Mutations in a minibinder against a thiol-disulfide isomerase/thioredoxin

Target, a thiol-disulfide isomerase/thioredoxin from Pseudomonadota: MAAAWRGGPLPALHLATLDGGRVHLPHDFSGRPLLVNVWASWCPPCIEEMPELDRFAREQGTEGVQVLGLALDEPDAVRAFLERVPVRYPLAIDAPGPADAGVRLGNPRGMLPYSVLVSADGRLLKQKIGPFEPGEIDRWAGP

Starting binder: MSLEDRLEALEFEFYDLAADWAEKQGKPGQAMKLLREKPEKAPDPDGRRLRELRRQIEAVRAELAR

Structure prediction before any mutation:
């Protein structure tokens, strides 16, 4: 399946979680907008923005934009990282590679961090390569 | 084109060029590392274009933040 494009439907992605479960994009998040943040534990700008992502996610509550972190990384590396930098939004994991979930979400160069905004009905609304500046998330993902 | 659309396009162009720039230096996959070492100050055409794109990105971000 080809990668997502601006305005098009998100591809169906079946991703592992740290607890041995799975998450299904975009289906499991239907009904509310979704911010997917693609990152890795070795990526300094990814790490630097995670507290701001966590703040944003908590401020959205049960009615705002949902946040999913998608680590292109090994599960043990992510677990070790979260002991130092806990976040409360859900996380999924995929193995990095030329056809990984980040590429399928519209990031063919695999540059991190990478974020997409997905509509309530599963369409790609916005894409961003690089970290959010302070306050930028609220403007970018907001109404 | 909205300022948000403009910013998105600029960011994609910037990082796409940064990846090409890293490959030309024999360091594929290391674009983000090289950018932190200030590669935009290089005199070659890619370095000059990266500086211009960064200036444009900063300008659009400033406008959006108003």
């Amino acid at each position: 399946m080809a990668a997502a494009w601006r305005g098009g439907p998100l591809p169906a992605l079946h991703l592992a979680t740290l607890d041995g479960g799975r998450v299904h994009l975009p289906h499991d998040f239907s009904g509310r907008p979704l911010l997917v943040n693609v990152w890795a534990s070795w990526c300094p700008p990814c790490i630097e923005e995670m507290p701001e992502l966590d703040r944003f996610a908590r401020e959205q509550g049960t009615e705002g934009v949902q946040v999913l972190g998608l680590a292109l990384d090994e599960p043990d590396a992510v677990r070790a990282f979260l002991e130092r930098v806990p976040v409360r939004y859900p996380l999924a994991i995929d193995a990095p590679g030329p056809a990984d979930a980040g590429v399928r979400l519209g990031n063919p160069r695999g540059m991190l961090p990478y974020s997409v905004l997905v509509s309530a009905d599963g369409r790609l609304l916005k894409q961003k390569i690089g970290p959010f500046e302070p306050g930028e998330i609220d403007r970018w993902a907001g109404p | 084109m909205s300022l948000e659309d403009r910013l998105e396009a600029l960011e994609f162009e910037f990082y796409d060029l940064a990846a090409d720039w890293a490959e030309k230096q024999g360091k594929p996959g290391q674009a983000m590392k090289l950018l932190r070492e200030k590669p935009e100050k290089a005199p070659d055409p890619d370095g000059r274009r990266l500086r211009e794109l960064r200036r444009q990105i900063e300008a659009v971000r400033a406008e959006l933040a108003r």

All structures and binding outcomes here were estimated by computation, and none was measured.

Design 1. The binder mutations p.Asp5Ala/p.Leu64Phe lowered predicted affinity. Asp5, in helix 1, had formed a salt bridge with target Arg6, and Leu64, in helix 3, a backbone hydrogen bond with target Arg139. Alanine cannot pair with a charge, which may have mattered, but the variant could not be placed reliably on the target.

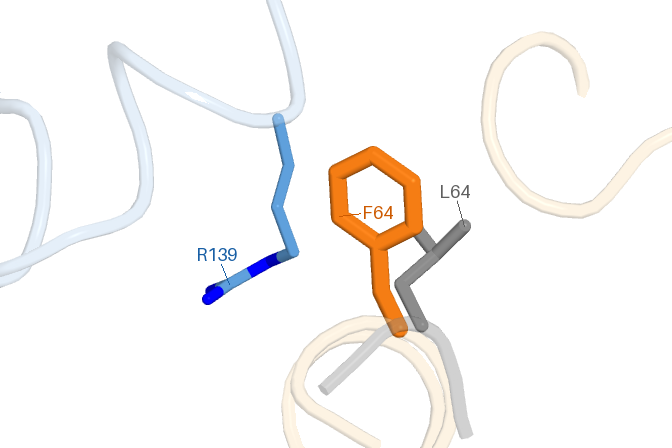
The p.Leu64Phe site near target Arg139, with the old side chain gray, the new one orange and target residues blue. In every panel, a dashed line is a polar contact in that particular model; a bond that most other predictions lack is treated as absent in the text.

Design 2. p.Glu11Asp/p.Leu64Ile gave a poorer predicted binder. Glu11, in helix 1, had packed against target Lys128 and paired with its charge, while lying near the like-charged target Glu136. Both replacements were conservative, and the uncertain model left the loss unexplained.

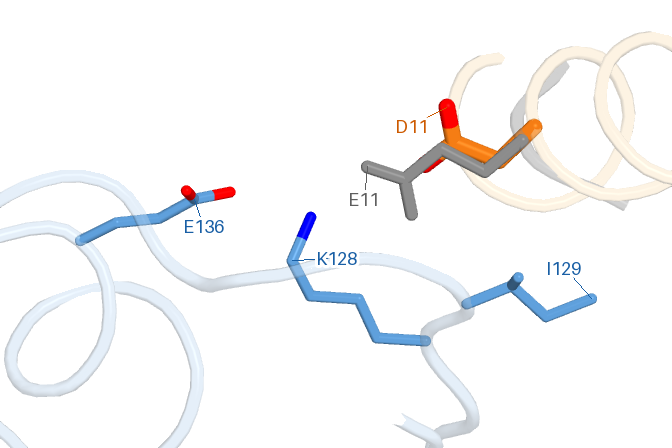
The p.Glu11Asp site with target Lys128, Ile129 and Glu136.

Design 3. With p.Gln25His/p.Arg36Glu, predicted affinity was essentially unchanged, and the starting binder remained the current lead. Neither residue at position 25 held a steady contact. In helix 2, Glu36 gave up arginine's salt bridge to target Glu48 and only grazed target Pro44, while binder Met32 gained packing on target Leu112. The bridge therefore seemed dispensable here.

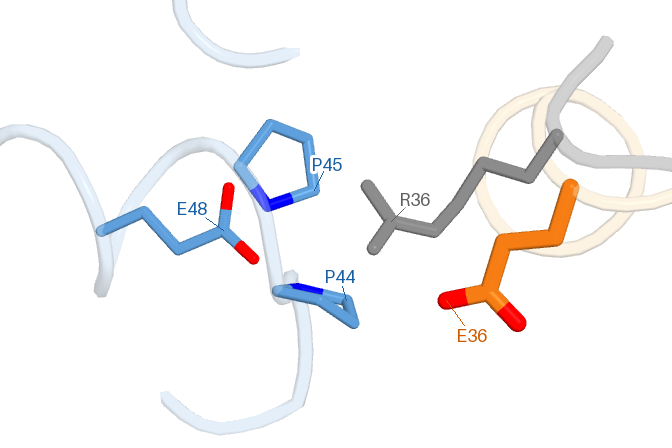
The p.Arg36Glu site with target Pro44, Pro45 and Glu48.

Design 4. p.Glu4Asp/p.Tyr15Arg was predicted to destabilize the complex. In helix 1, Glu4 had paired with target Lys126, and Tyr15 had rested on target Met111, Ile129 and Gly130. No dependable binding mode emerged, though a charged arginine would plausibly suit that nonpolar patch poorly.

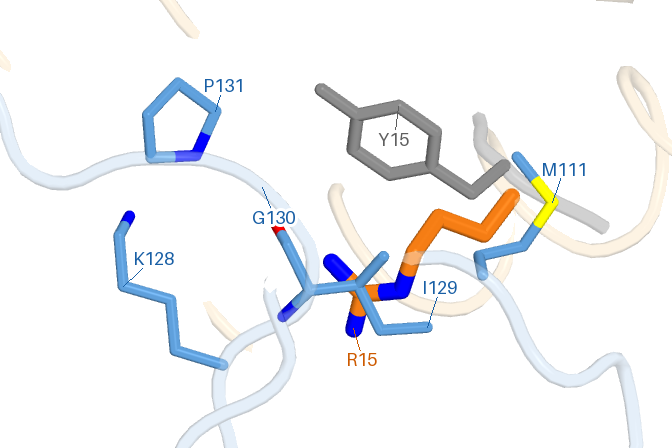
The p.Tyr15Arg variant laid onto the earlier pose, near target Met111, Ile129 and Gly130.

Design 5. p.Ala31Ile/p.Met32Tyr was predicted to boost binding and became the current lead. Both original helix 2 residues had packed on target Met111, and both replacements kept that contact. Tyr32 also reached target Cys43 and Pro45 and hydrogen-bonded to the backbone of target Leu112. A ring with a polar tip appeared well suited there, although Ile31 may have contributed too.

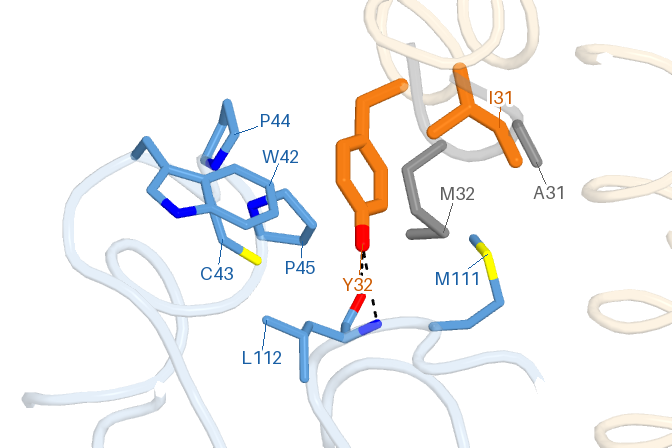
The p.Ala31Ile/p.Met32Tyr sites with target Cys43, Pro45, Met111 and Leu112.

Design 6. Predicted affinity was much lower with p.Glu4Asp/p.Phe12Leu. Phe12, in helix 1, had lain against target Gln127 and Ile129. Leucine offers no flat ring, and the shorter Asp4 might reach target Lys126 less easily, but the model was too uncertain to show either effect.

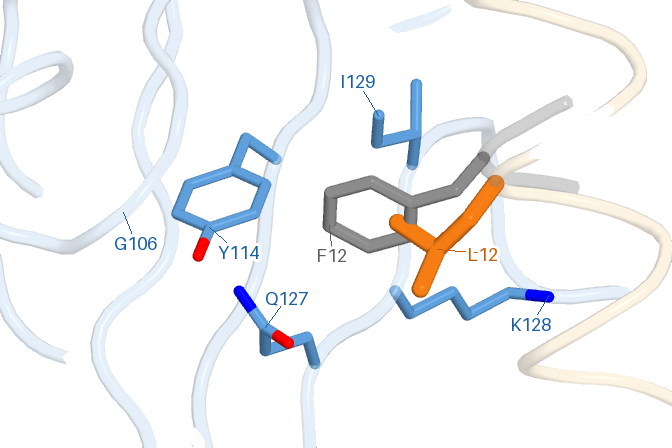
The p.Phe12Leu site with target Tyr114, Gln127 and Ile129.

Design 7. p.Glu11Arg/p.Tyr32Asn was computed to be strongly unfavorable. Arginine put a positive charge where Glu11 had paired with target Lys128, and asparagine removed the ring that had covered target Cys43, Pro45 and Met111. Either could explain why no convincing complex was modelled.

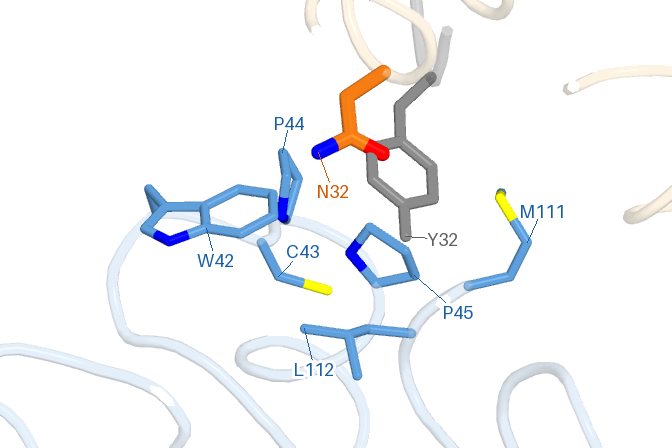
The p.Tyr32Asn variant laid onto the earlier pose, near target Cys43, Pro45, Met111 and Leu112.

Design 8. p.Ala19Ile/p.Ala65Arg produced a far better predicted binder, which became the current lead. In helix 1, Ile19 packed on target Arg109 and Met111, which alanine had only brushed. In helix 3, Arg65 exchanged alanine's faint contact with target Arg139 for a salt bridge to target Glu133. Binder Tyr32 added packing on target Pro44, while Asp16 lost a backbone hydrogen bond with target Arg109. Filling a gap and adding a charge pair could both have helped.

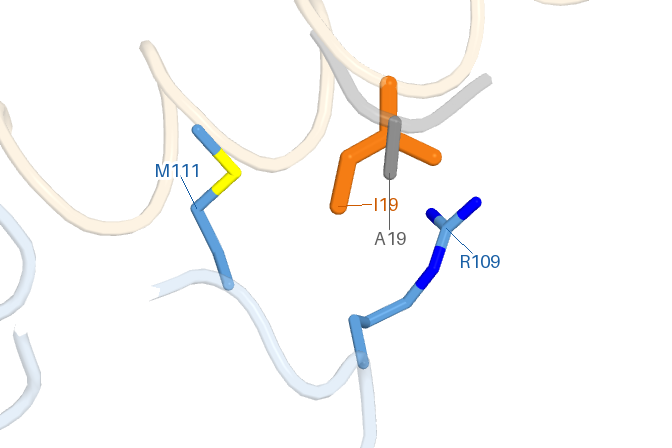
The p.Ala19Ile site with target Arg109 and Met111.

Design 9. p.Phe12Ile/p.Ile19Ala was predicted to diminish binding sharply. Ile12 still packed on target Gln127 and Ile129, but Ala19 fell back to slight contact with target Arg109 and Met111. That retreat was the visible loss, although touching the same neighbors did not mean isoleucine fitted as well as phenylalanine.

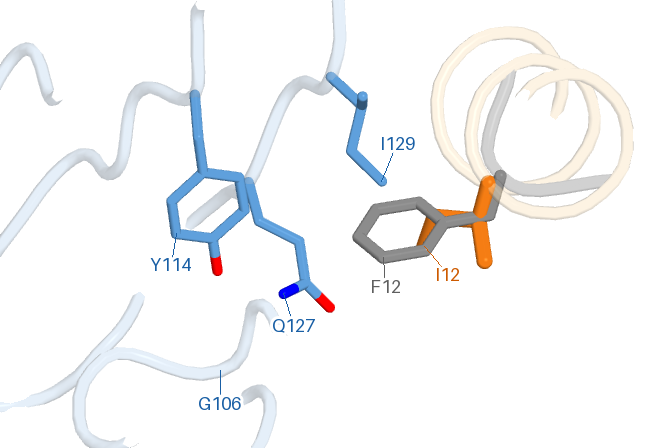
The p.Phe12Ile site with target Tyr114, Gln127 and Ile129.

Design 10. For p.Glu8Asn/p.Glu23Lys, both in helix 1, predicted affinity was lower. Glu8 had packed on target Arg6 and Gln127, forming a salt bridge with the former and a hydrogen bond to the latter's backbone. Asn8 only skimmed the surface, and Lys23 brought a like charge near target Arg109, which Glu23 had scarcely touched. These changes apparently outweighed new packing of binder Phe12 on target Lys128.

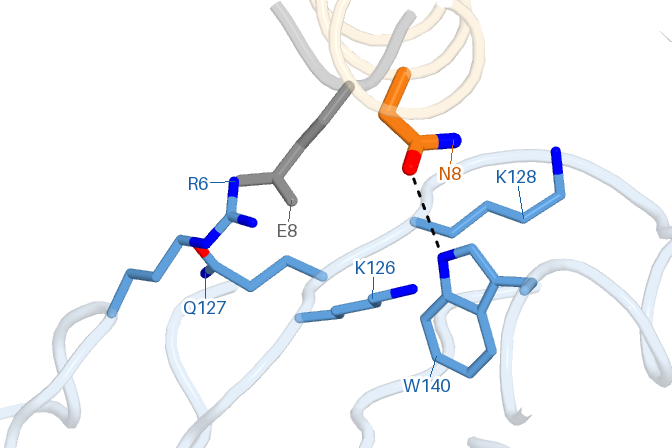
The p.Glu8Asn site with target Arg6, Gln127, Lys128 and Trp140.

Design 11. p.Glu11Lys/p.Phe12Tyr was predicted to destabilize the complex severely. Lysine, like arginine earlier, replaced the acidic partner of target Lys128 with a potentially repelling charge. Tyrosine added a hydroxyl to the ring that had packed on target Gln127 and Ile129. The variant's placement was unreliable, so neither explanation could be confirmed.

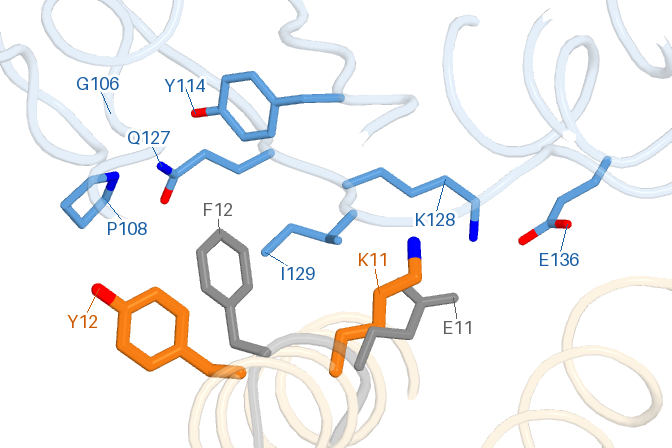
The p.Glu11Lys/p.Phe12Tyr variant laid onto the earlier pose, near target Gln127, Lys128, Ile129 and Glu136.

Design 12. p.Asp5Trp/p.Phe12Thr yielded a much poorer predicted binder. Tryptophan removed the charge that had paired with target Arg6, and small, polar threonine could presumably cover little of target Gln127 and Ile129. The new contacts could not be modelled with confidence.

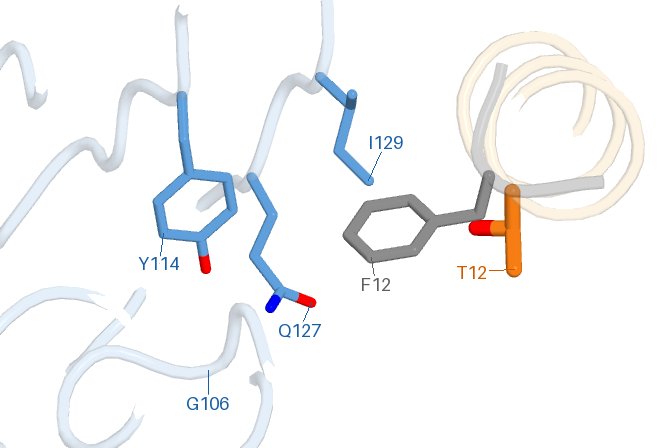
The p.Phe12Thr variant laid onto the earlier pose, near target Tyr114, Gln127 and Ile129.

Design 13. p.Glu11Asp/p.Pro39Ile was computed to be favorable and became the current lead. Asp11 kept the salt bridge to target Lys128 without packing on it, and no longer lay close to target Glu136. Loop position 39 made no steady target contact before or after. Elsewhere, binder Arg36 gained a salt bridge to target Glu48, and Arg61 a hydrogen bond to the backbone of target Pro131. Reduced repulsion may have helped, but Asp11 had also appeared in the unfavorable design 2, so its effect could depend on context.

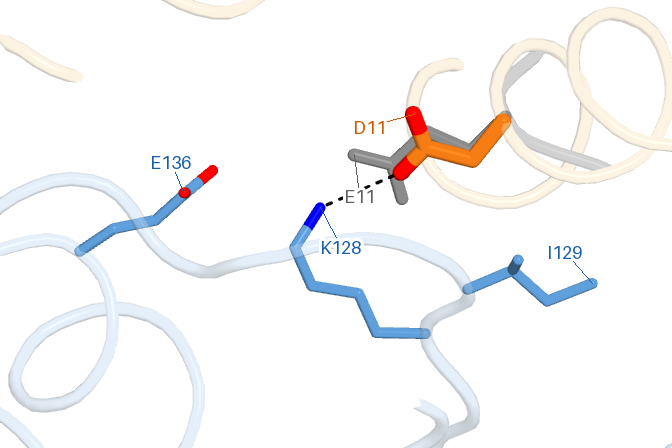
The p.Glu11Asp site with target Lys128, Ile129 and Glu136.

Design 14. With p.Glu4Ala/p.Phe12Tyr, predicted affinity dropped steeply. Alanine could not maintain the salt bridge to target Lys126, and no trustworthy arrangement was found. Every replacement of Phe12 had now accompanied a large loss, suggesting a close fit against target Gln127 and Ile129, though none was tested alone.

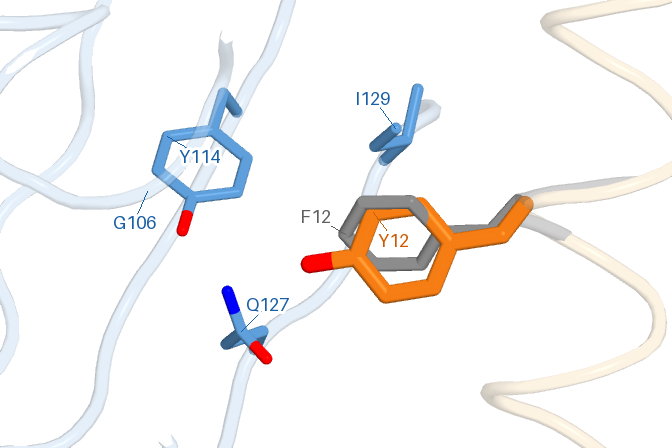
The p.Phe12Tyr variant laid onto the earlier pose, near target Tyr114, Gln127 and Ile129.

Design 15. p.Tyr15Phe/p.Leu64Glu was predicted to diminish binding greatly. Phe15 retained tyrosine's packing on target Met111, Ile129 and Gly130, while Glu64 lost leucine's light touch on target Arg139. These modest local changes did not readily explain the result. However, binder Tyr32 also lost packing on target Cys43, Pro44 and Leu112, suggesting a wider shift.

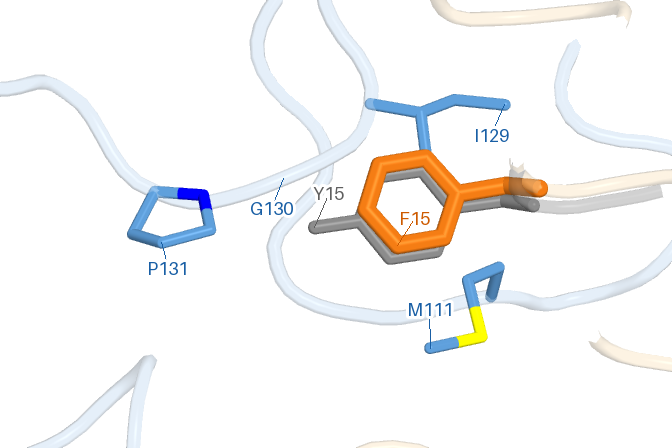
The p.Tyr15Phe site with target Met111, Ile129, Gly130 and Pro131.

Design 16. p.Tyr15Met/p.Arg65Asp was computed to be highly unfavorable. Flexible methionine replaced the ring on the target's Met111 and Ile129 patch, and aspartate put a negative charge where Arg65 had paired with target Glu133. Poorer packing and repulsion were both plausible, but the modelled complex was too doubtful to distinguish them.

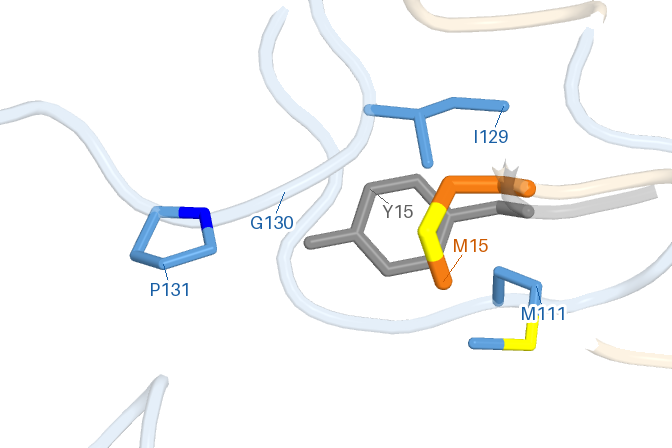
The p.Tyr15Met site with target Met111, Ile129, Gly130 and Pro131.

Design 17. p.Asp11Glu/p.Tyr32Pro gave a far poorer predicted binder. Glu11 again packed on target Lys128, keeping the salt bridge, and approached target Glu136. Pro32 touched only target Pro45, abandoning tyrosine's broad packing and its hydrogen bond to target Leu112. Binder Ile19, Arg36 and Arg61 lost contacts with target Met111, Glu48 and Pro131, respectively. Since earlier leads had tolerated Glu11, proline, which also disrupts helices, was the likelier cause.

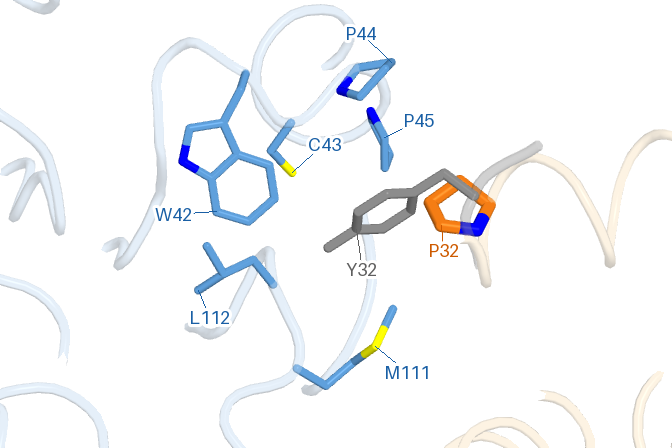
The p.Tyr32Pro site with target Cys43, Pro44, Pro45, Met111 and Leu112.

Design 18. p.Asp5Tyr/p.Glu8Phe was predicted to destabilize the complex. Tyr5 packed on target Arg6, and Phe8 on target Gln127 and Ile129, but both salt bridges to Arg6 disappeared, as did the hydrogen bond to Gln127. Binder Glu4 switched its salt bridge from target Lys126 to Arg6, while Phe12 and Tyr32 lost some packing. Aromatic contact apparently could not replace charge pairing here.

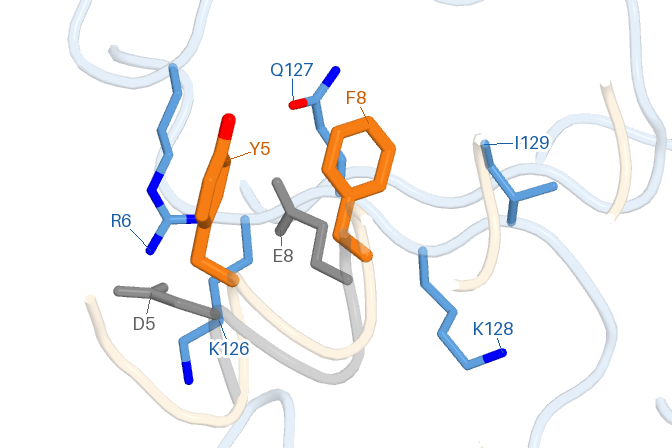
The p.Asp5Tyr/p.Glu8Phe sites with target Arg6, Lys126, Gln127 and Ile129.

Design 13 was the best overall, carrying p.Glu11Asp/p.Ala19Ile/p.Ala31Ile/p.Met32Tyr/p.Pro39Ile/p.Ala65Arg. Its predicted affinity was far higher than the starting binder's, and its interface was modelled with confidence.

Final binder: MSLEDRLEALDFEFYDLAIDWAEKQGKPGQIYKLLREKIEKAPDPDGRRLRELRRQIEAVRAELRR

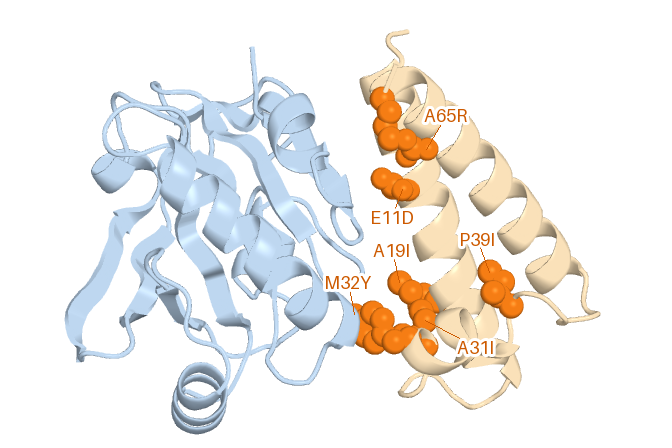
The final complex, with the target pale blue, the binder pale orange and side chains differing from the start as orange spheres.

The predictions favored a hydrophobic center on the binder: Phe12 against target Gln127 and Ile129, Tyr15 over target Met111, Ile129 and Gly130, and isoleucines at 19 and 31 beside target Met111. Binder Tyr32 extended this surface across target Cys43 to Pro45 and hydrogen-bonded to the backbone of target Leu112.

Around that center, they favored complementary charges: acidic binder residues at 4 for target Lys126, at 5 and 8 for Arg6, at 11 for Lys128, and at 16 and 20 for Arg109, with arginine at 65 for target Glu133. They argued against replacing binder Phe12, Tyr15 or Tyr32, shrinking Ile19, removing the acids facing target Arg6, or placing positive charges at 11 or 23. Changes to Leu64 also appeared only in poorer predicted binders. Because mutations came in pairs, each preference for a single position remained an inference.